# Mutating an antibody Fv against a sterol-binding protein

The target, a sterol-binding protein from Alphaproteobacteria: MSDVEDRLRDVLPRLNRLGAVVRFDLGGDGCWVVDARSPHPTLTEGESDDEVDAACTIRLSADNLIKLMDGKMDPMLGYTLGKLKVTGSMGVAMKLVGAIG

The starting Fv, with VH and VL each numbered sequentially: VH: QVQLLESGGKLVKPGGSLRLSCAASGFTFGESLMIWIRQAPGKGLEWISYISSISGVKIYADSLMGRFTISRDNAKNSLYLQMNSLRTEDTAVYYCARHDFNIDFETRHIEIRSHWGQGTLVTVSS VL: DIVMTQSPLSLPVTPGEPASISCRSSQSPVDEDDIILLEWYLQKPGQSPQLLIYLISNRYSGVPDRFSGSGSGTDFTLKISRVEAEDAGVYYCMQLDDPSLTFGGGTKVEIK

Folding the sequences together gives this model.
């Protein structure tokens, strides 16, 4: 949990071709916005009910996000099990989770 | 028609190594989650490992940690299991299996596609 | 770490009678969605296993209506409403919960 922001910043360069804004909703561990509309993605902290013009929102626990970034969770299996939920563009969501794992 | 064909099973002495292969056809192999399962003679099914299609995630049963390595070659539609430091308790029929999720993202409807090969026998004995 | 315990270990059944097989998980799944990827497989004599039921209660393609699955939490049941001779074999439950995939010990159904 405490290192989620640092880990997200570490993988940001991998999102240089994402071309979209993606919101992570970690519940009680906060909400993060990745703006990857340009080749220099940025990460900002947000609120869980922000009306960010994001292509998708990915809702998951901080622990599961770390598992994804560590390559310890298959994104499709995680989605099937409900360990991550997607609203908005599934294509953008799967492109992002494939890039950070 | 879907086919999975395991090969490479043979008699090996304890401490030896063996590589199993699984040749796949009749489906899009590169998009499939692939699994190795074994069954010791007269015993039940035991999962060994799986490898994902999207990120290449490899997960292993805790009891086999460090001795077995799963891999795939999507260009050859082939799945592999490298087995090292073999023990007599590794004697089993080894199955290759496909377990695909067909998800309708709008309705969240999930269907499974499941196929198993016929298995290949590995015998570890001195 | 999950242990799947099946009962009974052996189940002799007269053709036309119902059969019921239980599967219990050693841990309650702790997930945010309550989605349990619980499956039932049949291994007929001399054959590879085949999927019967997925997601607790969904029949796999081509599986007859006499097979039904149910359960929640840690307790799951496979029922065969009227057993036929072709139903003989060993039935396995399986739970897929990242990162583990665990089979039950099996229930041998014999036709008397």
């Amino acid at each position: 949990m405490s290192d989620v922001e640092d880990r997200l910043r570490d993988v940001l360069p991998r999102l240089n071709r994402l071309g979209a804004v993606v919101r992570f909703d970690l519940g009680g561990d906060g909400c993060w916005v990745v703006d990857a509309r340009s080749p220099h993605p940025t990460l900002t902290e947000g609120e869980s009910d922000d009306e960010v013009d994001a292509a998708c929102t990915i809702r998951l626990s901080a622990d599961n996000l770390i598992k994804l970034m560590d390559g310890k969770m298959d994104p499709m299996l995680g989605y099937t099990l409900g360990k991550l939920k997607v609203t908005g563009s599934m294509g953008v969501a799967m492109k992002l989770v494939g890039a950070i794992g | 028609q879907v086919q999975l064909l395991e090969s490479g099973g043979k008699l090996v002495k304890p401490g030896g190594s063996l590589r199993l292969s699984c040749a796949a056809s009749g489906f899009t192999f590169g998009e499939s989650l692939m699994i190795w399962i074994r069954q010791a003679p007269g015993k039940g099914l035991e999962w060994i490992s799986y490898i994902s299609s999207i990120s290449g995630v490899k997960i292993y049963a805790d009891s086999l940690m460090g001795r077995f390595t799963i891999s795939r070659d999507n260009a050859k539609n082939s799945l592999y299991l490298q087995m090292n430091s073999l023990r007599t308790e590794d004697t089993a029929v080894y199955y290759c299996a496909r377990h695909d999720f067909n998800i309708d993202f709008e309705t969240r409807h999930i269907e499974i596609r499941s196929h198993w090969g016929q298995g290949t026998l590995v015998t570890v004995s001195s | 770490d999950i242990v799947m315990t099946q009962s009974p270990l052996s189940l002799p059944v007269t053709p036309g009678e119902p059969a019921s097989i239980s599967c219990r998980s050693s841990q309650s799944p702790v997930d945010e969605d309550d989605i349990i990827l619980l499956e039932w497989y049949l291994q007929k004599p001399g054959q590879s296993p085949q999927l019967l039921i997925y997601l607790i209660s969904n029949r796999y393609s081509g599986v007859p209506d006499r097979f039904s699955g149910s359960g929640s939490g840690t307790d799951f049941t496979l029922k065969i409403s009227r057993v036929e001779a072709e139903d003989a074999g060993v039935y396995y439950c399986m739970q897929l919960d990242d990162p583990s995939l665990t089979f039950g010990g099996g229930t041998k159904v014999e036709i008397k």

Nothing here was measured: every structure and binding effect came from a computational prediction.

## Design 1: VH position 54

Under I to V at position 54 of VH, predicted affinity for the target held steady. In the parent sequence, this CDR-H2 isoleucine only grazed target M76, so trimming a carbon probably gave up little. The variant could not be placed reliably on the target, leaving the valine's contacts unknown, and I54 stayed.

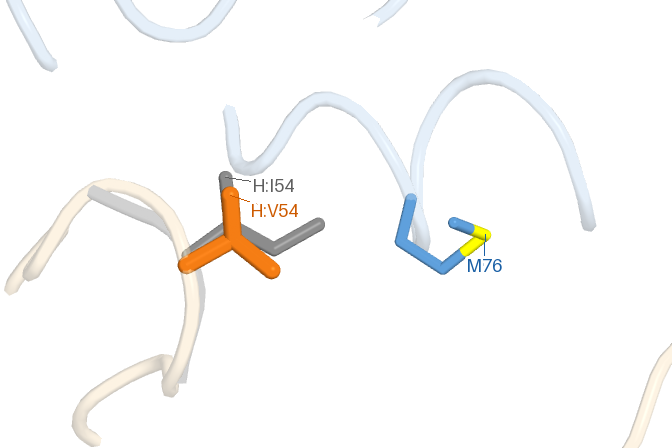
VH I to V at position 54 near target M76, with the old side chain in gray, the new one in orange and target residues in blue. Throughout, dashed lines are the polar contacts of just the one model drawn; some don't hold up in repeat predictions, and the text doesn't count them.

## Design 2: VL position 35

The predicted outcome of I to V at position 35 of VL was no real change in binding. I35, in CDR-L1, rested against target L81. Valine kept that contact, also touched target T80 and formed a backbone-to-backbone hydrogen bond with L81, while VH S55 gained a hydrogen bond to target D74. Either branched hydrophobic residue seemed to suit this spot, and the parent sequence was retained.

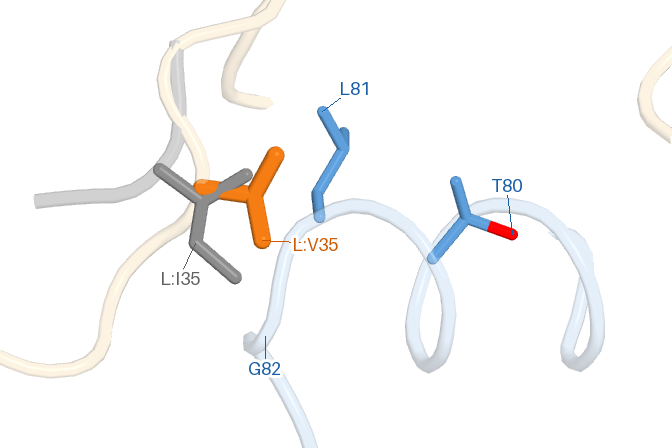
VL I to V at position 35, beside target T80, L81 and G82.

## Design 3: VL position 98

With D to Y at position 98 of VL in place, the modelled binder appeared to match the parent sequence. The CDR-L3 aspartate had leaned on target M73. Tyrosine spread across target M73, L77 and L81 and hydrogen-bonded to the backbone of the target's K72, M73 and D74. The extra contacts did not explain the flat result, and the mutation was not kept.

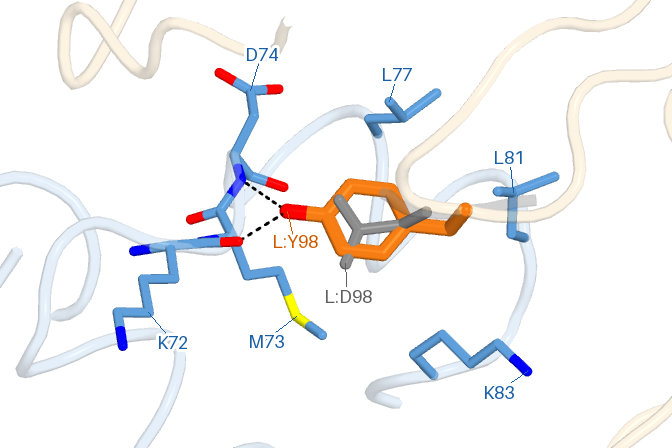
VL D to Y at position 98, among target K72, M73, D74, L77, L81 and K83.

## Design 4: VH positions 57, 108 and 110, VL position 33

This design combined V to S at position 57, R to I at position 108 and I to T at position 110 of VH with D to S at position 33 of VL. Bearing these mutations, the binder was predicted to bind less strongly.

Previously, VH V57 had lain against target M73 and D74, VH I110 against T80, and VL D33 against G82 and K85, while VH R108 brushed Y79. Making two hydrophobic contact residues smaller and more polar may have hurt, but without a dependable structure no single mutation could be blamed. All four were dropped.

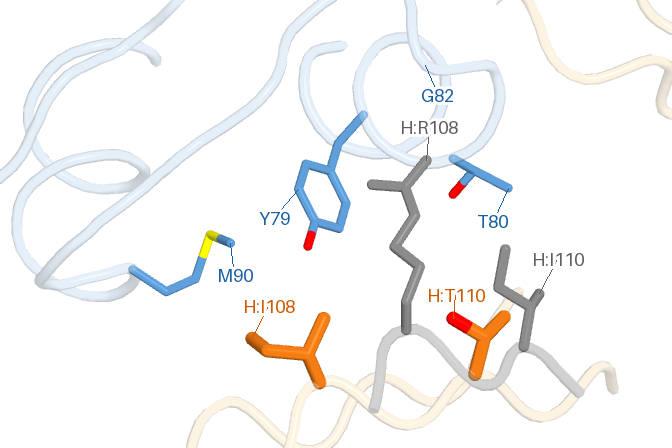
VH R to I at position 108 and I to T at position 110, overlaid on the earlier pose with target Y79, T80, G82 and M90.

## Design 5: VL position 97

Were D to E at position 97 of VL adopted, the prediction went, the target would be held more weakly. D97, in CDR-L3, formed a salt bridge with target K83. Glutamate carries the same charge on a longer arm, so charge alone was apparently not enough. The new binding mode was too uncertain to say more, and D97 stayed.

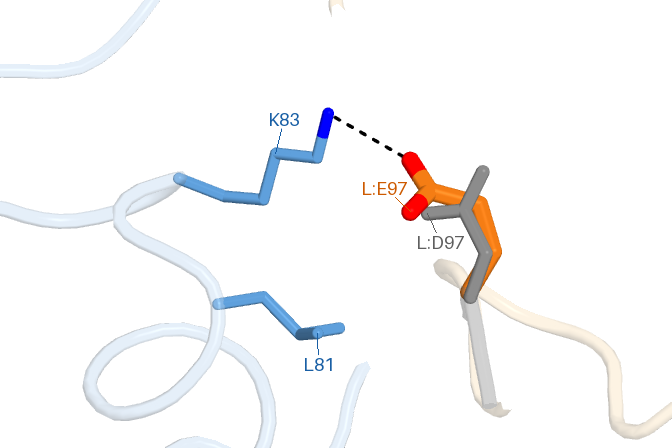
VL D to E at position 97, near target L81 and K83.

## Design 6: VL position 37

Under L to M at position 37 of VL, computed affinity stayed level. The CDR-L1 leucine sat against target L81, which the more flexible methionine only skimmed. Elsewhere, VH F105 lost target M90, while VH I103 picked up T80, and VH S55 and VL D98 gained hydrogen bonds to D74. These shifts may have balanced out. The parent sequence was unchanged.

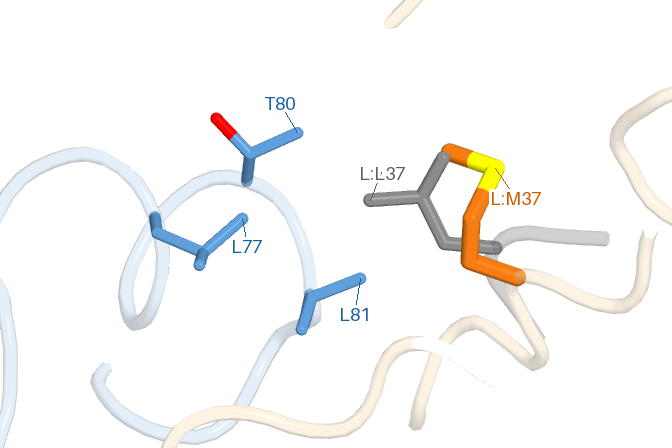
VL L to M at position 37, beside target L77, T80 and L81.

## Design 7: VH positions 53, 100, 108 and 113

VH received S to N at position 53, D to V at position 100, R to Y at position 108 and R to A at position 113. The predicted outcome was a loss of binding.

S53 and R108 had made only glancing contact with target D74 and Y79, respectively, and D100 and R113 had no consistent partner on the target. Removing three charged residues from CDR-H3 might have disturbed the loop itself, but no trustworthy pose emerged to check this. The set was discarded.

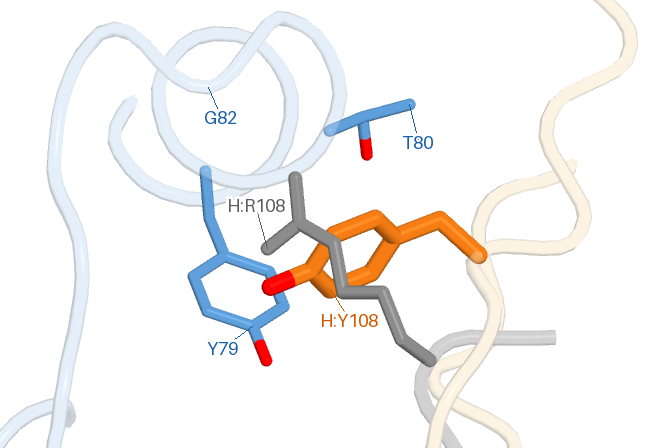
VH R to Y at position 108, overlaid on the earlier pose with target Y79, T80 and G82.

## Design 8: VL position 97

With D to W at position 97 of VL in place, the binder was predicted to underperform the parent sequence. Tryptophan is bulky and cannot replace the salt bridge to target K83, although its actual placement remained unresolved. Together with the glutamate result, this suggested that the position favored a compact side chain. Aspartate was retained.

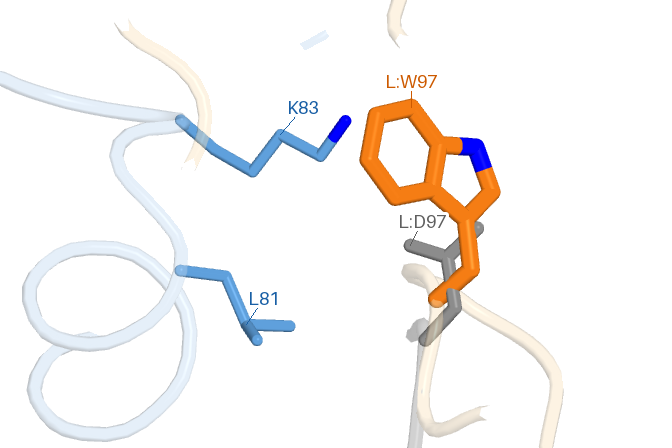
VL D to W at position 97, near target L81 and K83.

## Design 9: VH position 105

Bearing E in place of F at position 105 of VH, the binder was predicted to bind with unchanged strength. The CDR-H3 phenylalanine had nestled against target M76 and M90, whereas glutamate found no lasting contact.

The binder also shifted. VH I103 and I110 let go of target Y79 and T80, while VH S55 engaged D74 and P75, and VL D98 bonded to the D74 backbone. The new arrangement may have compensated for the lost ring. The mutation was not carried forward.

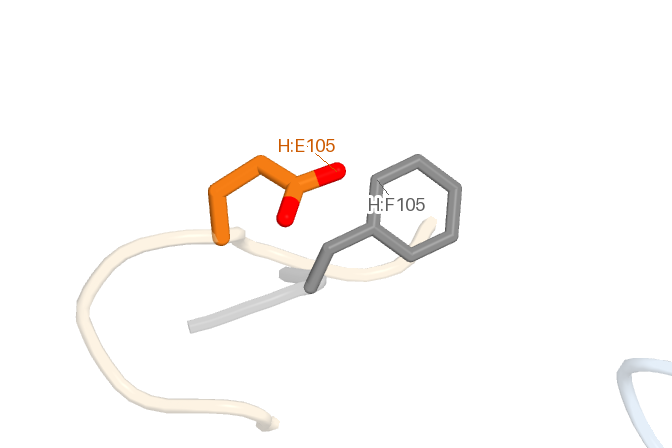
VH F to E at position 105, with the old binder overlaid on the new pose and no target residue close enough to draw.

## Design 10: VH position 108

Had R to K at position 108 of VH been adopted, the target was expected to be held equally tightly. Lysine hydrogen-bonded to target Y79, which the CDR-H3 arginine had only brushed, but VL D97 lost its salt bridge to target K83. That looked like an even trade, and it hinted that the bridge was not indispensable. R108 stayed.

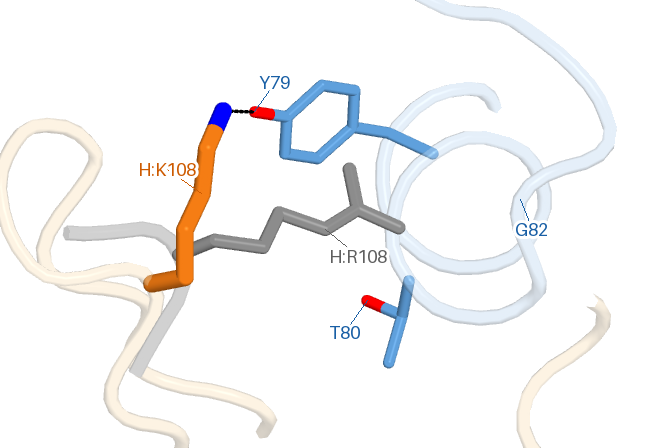
VH R to K at position 108, beside target Y79, T80 and G82.

## Design 11: VH positions 53, 57 and 105, VL position 37

The mutations were S to V at position 53, V to I at position 57 and F to L at position 105 of VH, plus L to F at position 37 of VL. Under this combination, predicted affinity went down.

VH S53 and V57 had faced the target's M73–D74 loop, VH F105 had touched M76 and M90, and VL L37 had touched L81. Three of the replacements were larger, so crowding was plausible, but the uncertain structure could not confirm it. None was kept.

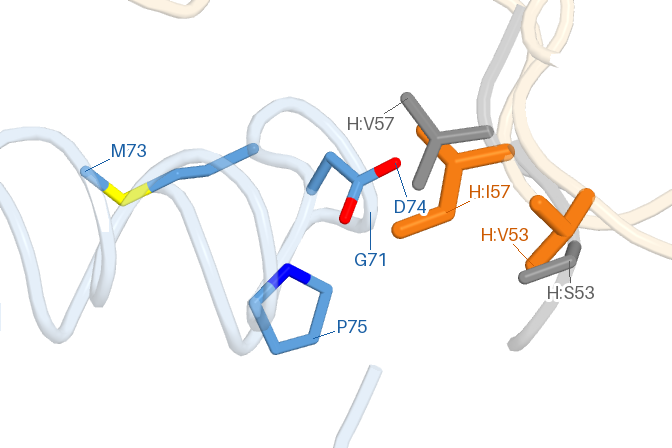
VH V to I at position 57 and S to V at position 53, near target G71, M73, D74 and P75.

## Design 12: VH position 55

The predicted outcome of S to F at position 55 of VH was a large gain in binding. The small CDR-H2 serine had hardly reached target D74 and P75. Phenylalanine settled against target P75 and G98, both in helices. Proline offers a nonpolar ring and glycine leaves the helix surface open, so the aromatic ring probably covered a patch that serine could not.

VL D98 also gained a hydrogen bond to the target's D74 backbone, and VH F105 lost M90. This design became the parent sequence.

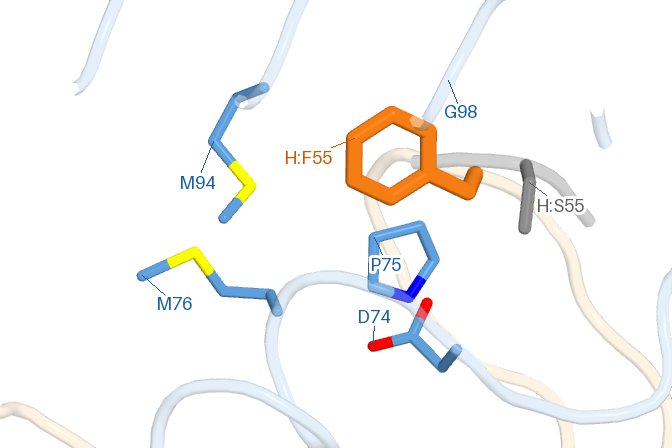
VH S to F at position 55, among target D74, P75, M76, M94 and G98.

## Design 13: VH positions 50, 52 and 105, VL position 98

This design carried Y to E at position 50, S to E at position 52 and F to H at position 105 of VH, and D to L at position 98 of VL. With these in place, the modelled binder appeared to fall far behind the parent sequence.

VH Y50 had covered target L77, and VH S52 had hydrogen-bonded to D74. VH F105 had met M76 and Y79, and VL D98 had met M73, L77 and the D74 backbone. Glutamates beside a leucine and an aspartate could bring buried charge and repulsion, but with four mutations and no credible pose, that remained a guess. The set was dropped.

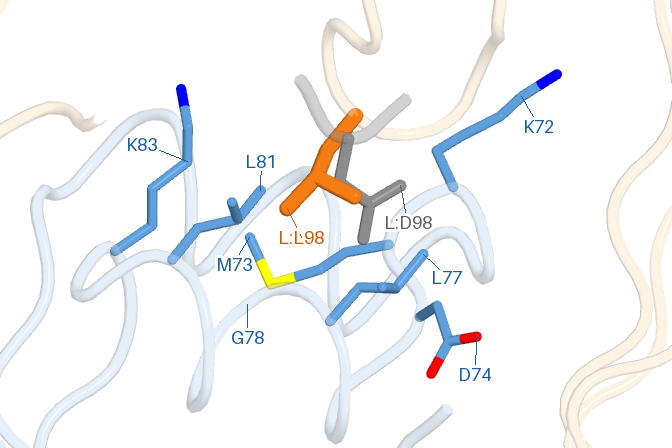
VL D to L at position 98, among target K72, M73, D74, L77, G78, L81 and K83.

## Design 14: VH positions 52 and 53, VL positions 34 and 35

VH took S to T at position 52 and S to P at position 53, while VL took D to E at position 34 and I to V at position 35. Bearing all four, the binder was predicted to bind more strongly.

VH T52 preserved the hydrogen bond to target D74, which P53 now lightly touched. VL E34 kept the salt bridge to target K83, and V35 kept the packing and backbone bond with L81. VH I103 gained target T80, while R108 lost a hydrogen bond to Y79.

Such similar contacts did not explain the gain. Proline may have stiffened CDR-H2, but only the valine had been tested alone, without effect on an earlier parent sequence. All four were carried forward.

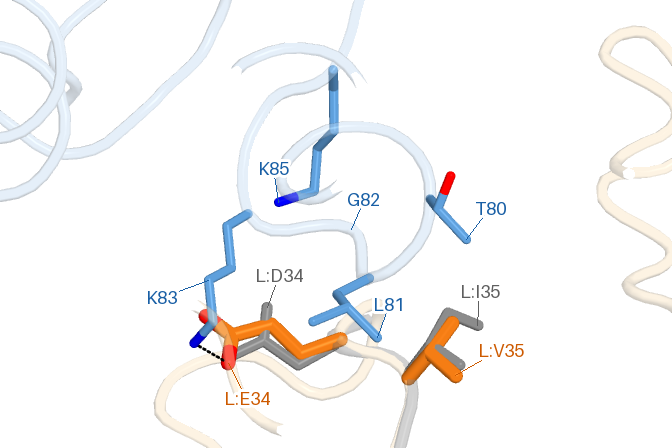
VL I to V at position 35 and D to E at position 34, beside target T80, L81, G82, K83 and K85.

## Design 15: VL position 99

Were P to D at position 99 of VL adopted, the target was predicted to be held more tightly. The CDR-L3 proline had only grazed target K67 and K72. Aspartate formed a salt bridge with K67, as did neighboring VL D98, so pairing this lysine probably drove the gain.

VH F105 also regained target M90. In exchange, VH I59 and I103 lost target K72 and T80, and the salt bridge from VL E34 to K83 became a packing contact. The mutation was kept.

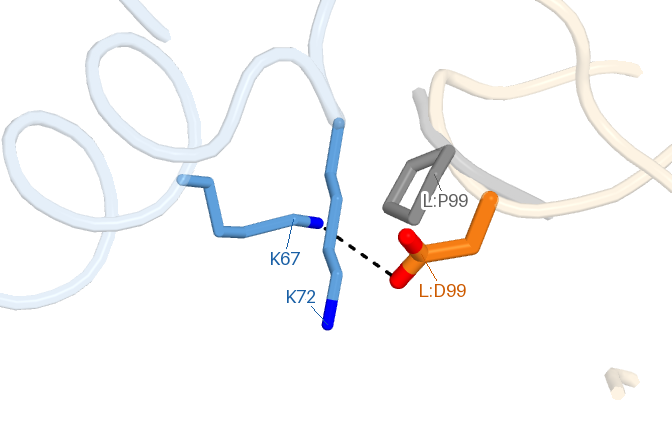
VL P to D at position 99, near target K67 and K72.

## What this target wants from a binder

Design 15 was the best overall, with a confidently modelled interface and predicted binding far stronger than at the start. It carried VH T52, P53 and F55 and VL E34, V35 and D99.

Its sequence: VH: QVQLLESGGKLVKPGGSLRLSCAASGFTFGESLMIWIRQAPGKGLEWISYITPIFGVKIYADSLMGRFTISRDNAKNSLYLQMNSLRTEDTAVYYCARHDFNIDFETRHIEIRSHWGQGTLVTVSS VL: DIVMTQSPLSLPVTPGEPASISCRSSQSPVDEDEVILLEWYLQKPGQSPQLLIYLISNRYSGVPDRFSGSGSGTDFTLKISRVEAEDAGVYYCMQLDDDSLTFGGGTKVEIK

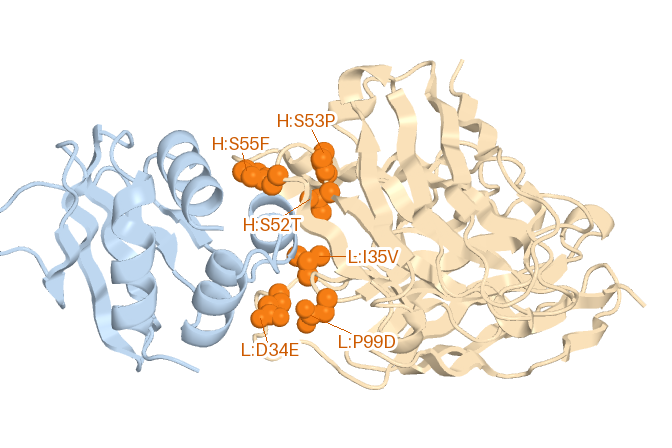
The final complex, with the target in pale blue, the binder in pale orange and side chains that differ from the start as orange spheres.

The predictions favored hydrophobic cover for the target's P75–L81 helical stretch, above all an aromatic ring at VH position 55 against P75 and G98. VH Y50 and F101 and VL L96 covered target L77, and VL V35 and L37 covered L81. VH I103, F105 and I110 lay along target M76, Y79 and T80, though F105 proved replaceable.

Around that core, the models favored a small hydroxyl residue at VH position 52 for target D74, with V57 against the same loop and R108 hydrogen-bonding to Y79. Acidic VL residues suited the target's lysines: D98 and D99 for K67, D98 for K83, and D31 for K85.

The predictions argued against enlarging VL D97 and, less certainly, against placing acids at VH positions 50 and 52. Every combination that replaced VH V57 or R108 also fared worse, though neither was isolated as the cause. The clearest single-mutation gains came where a residue that scarcely reached the target was given chemistry matching the surface beside it.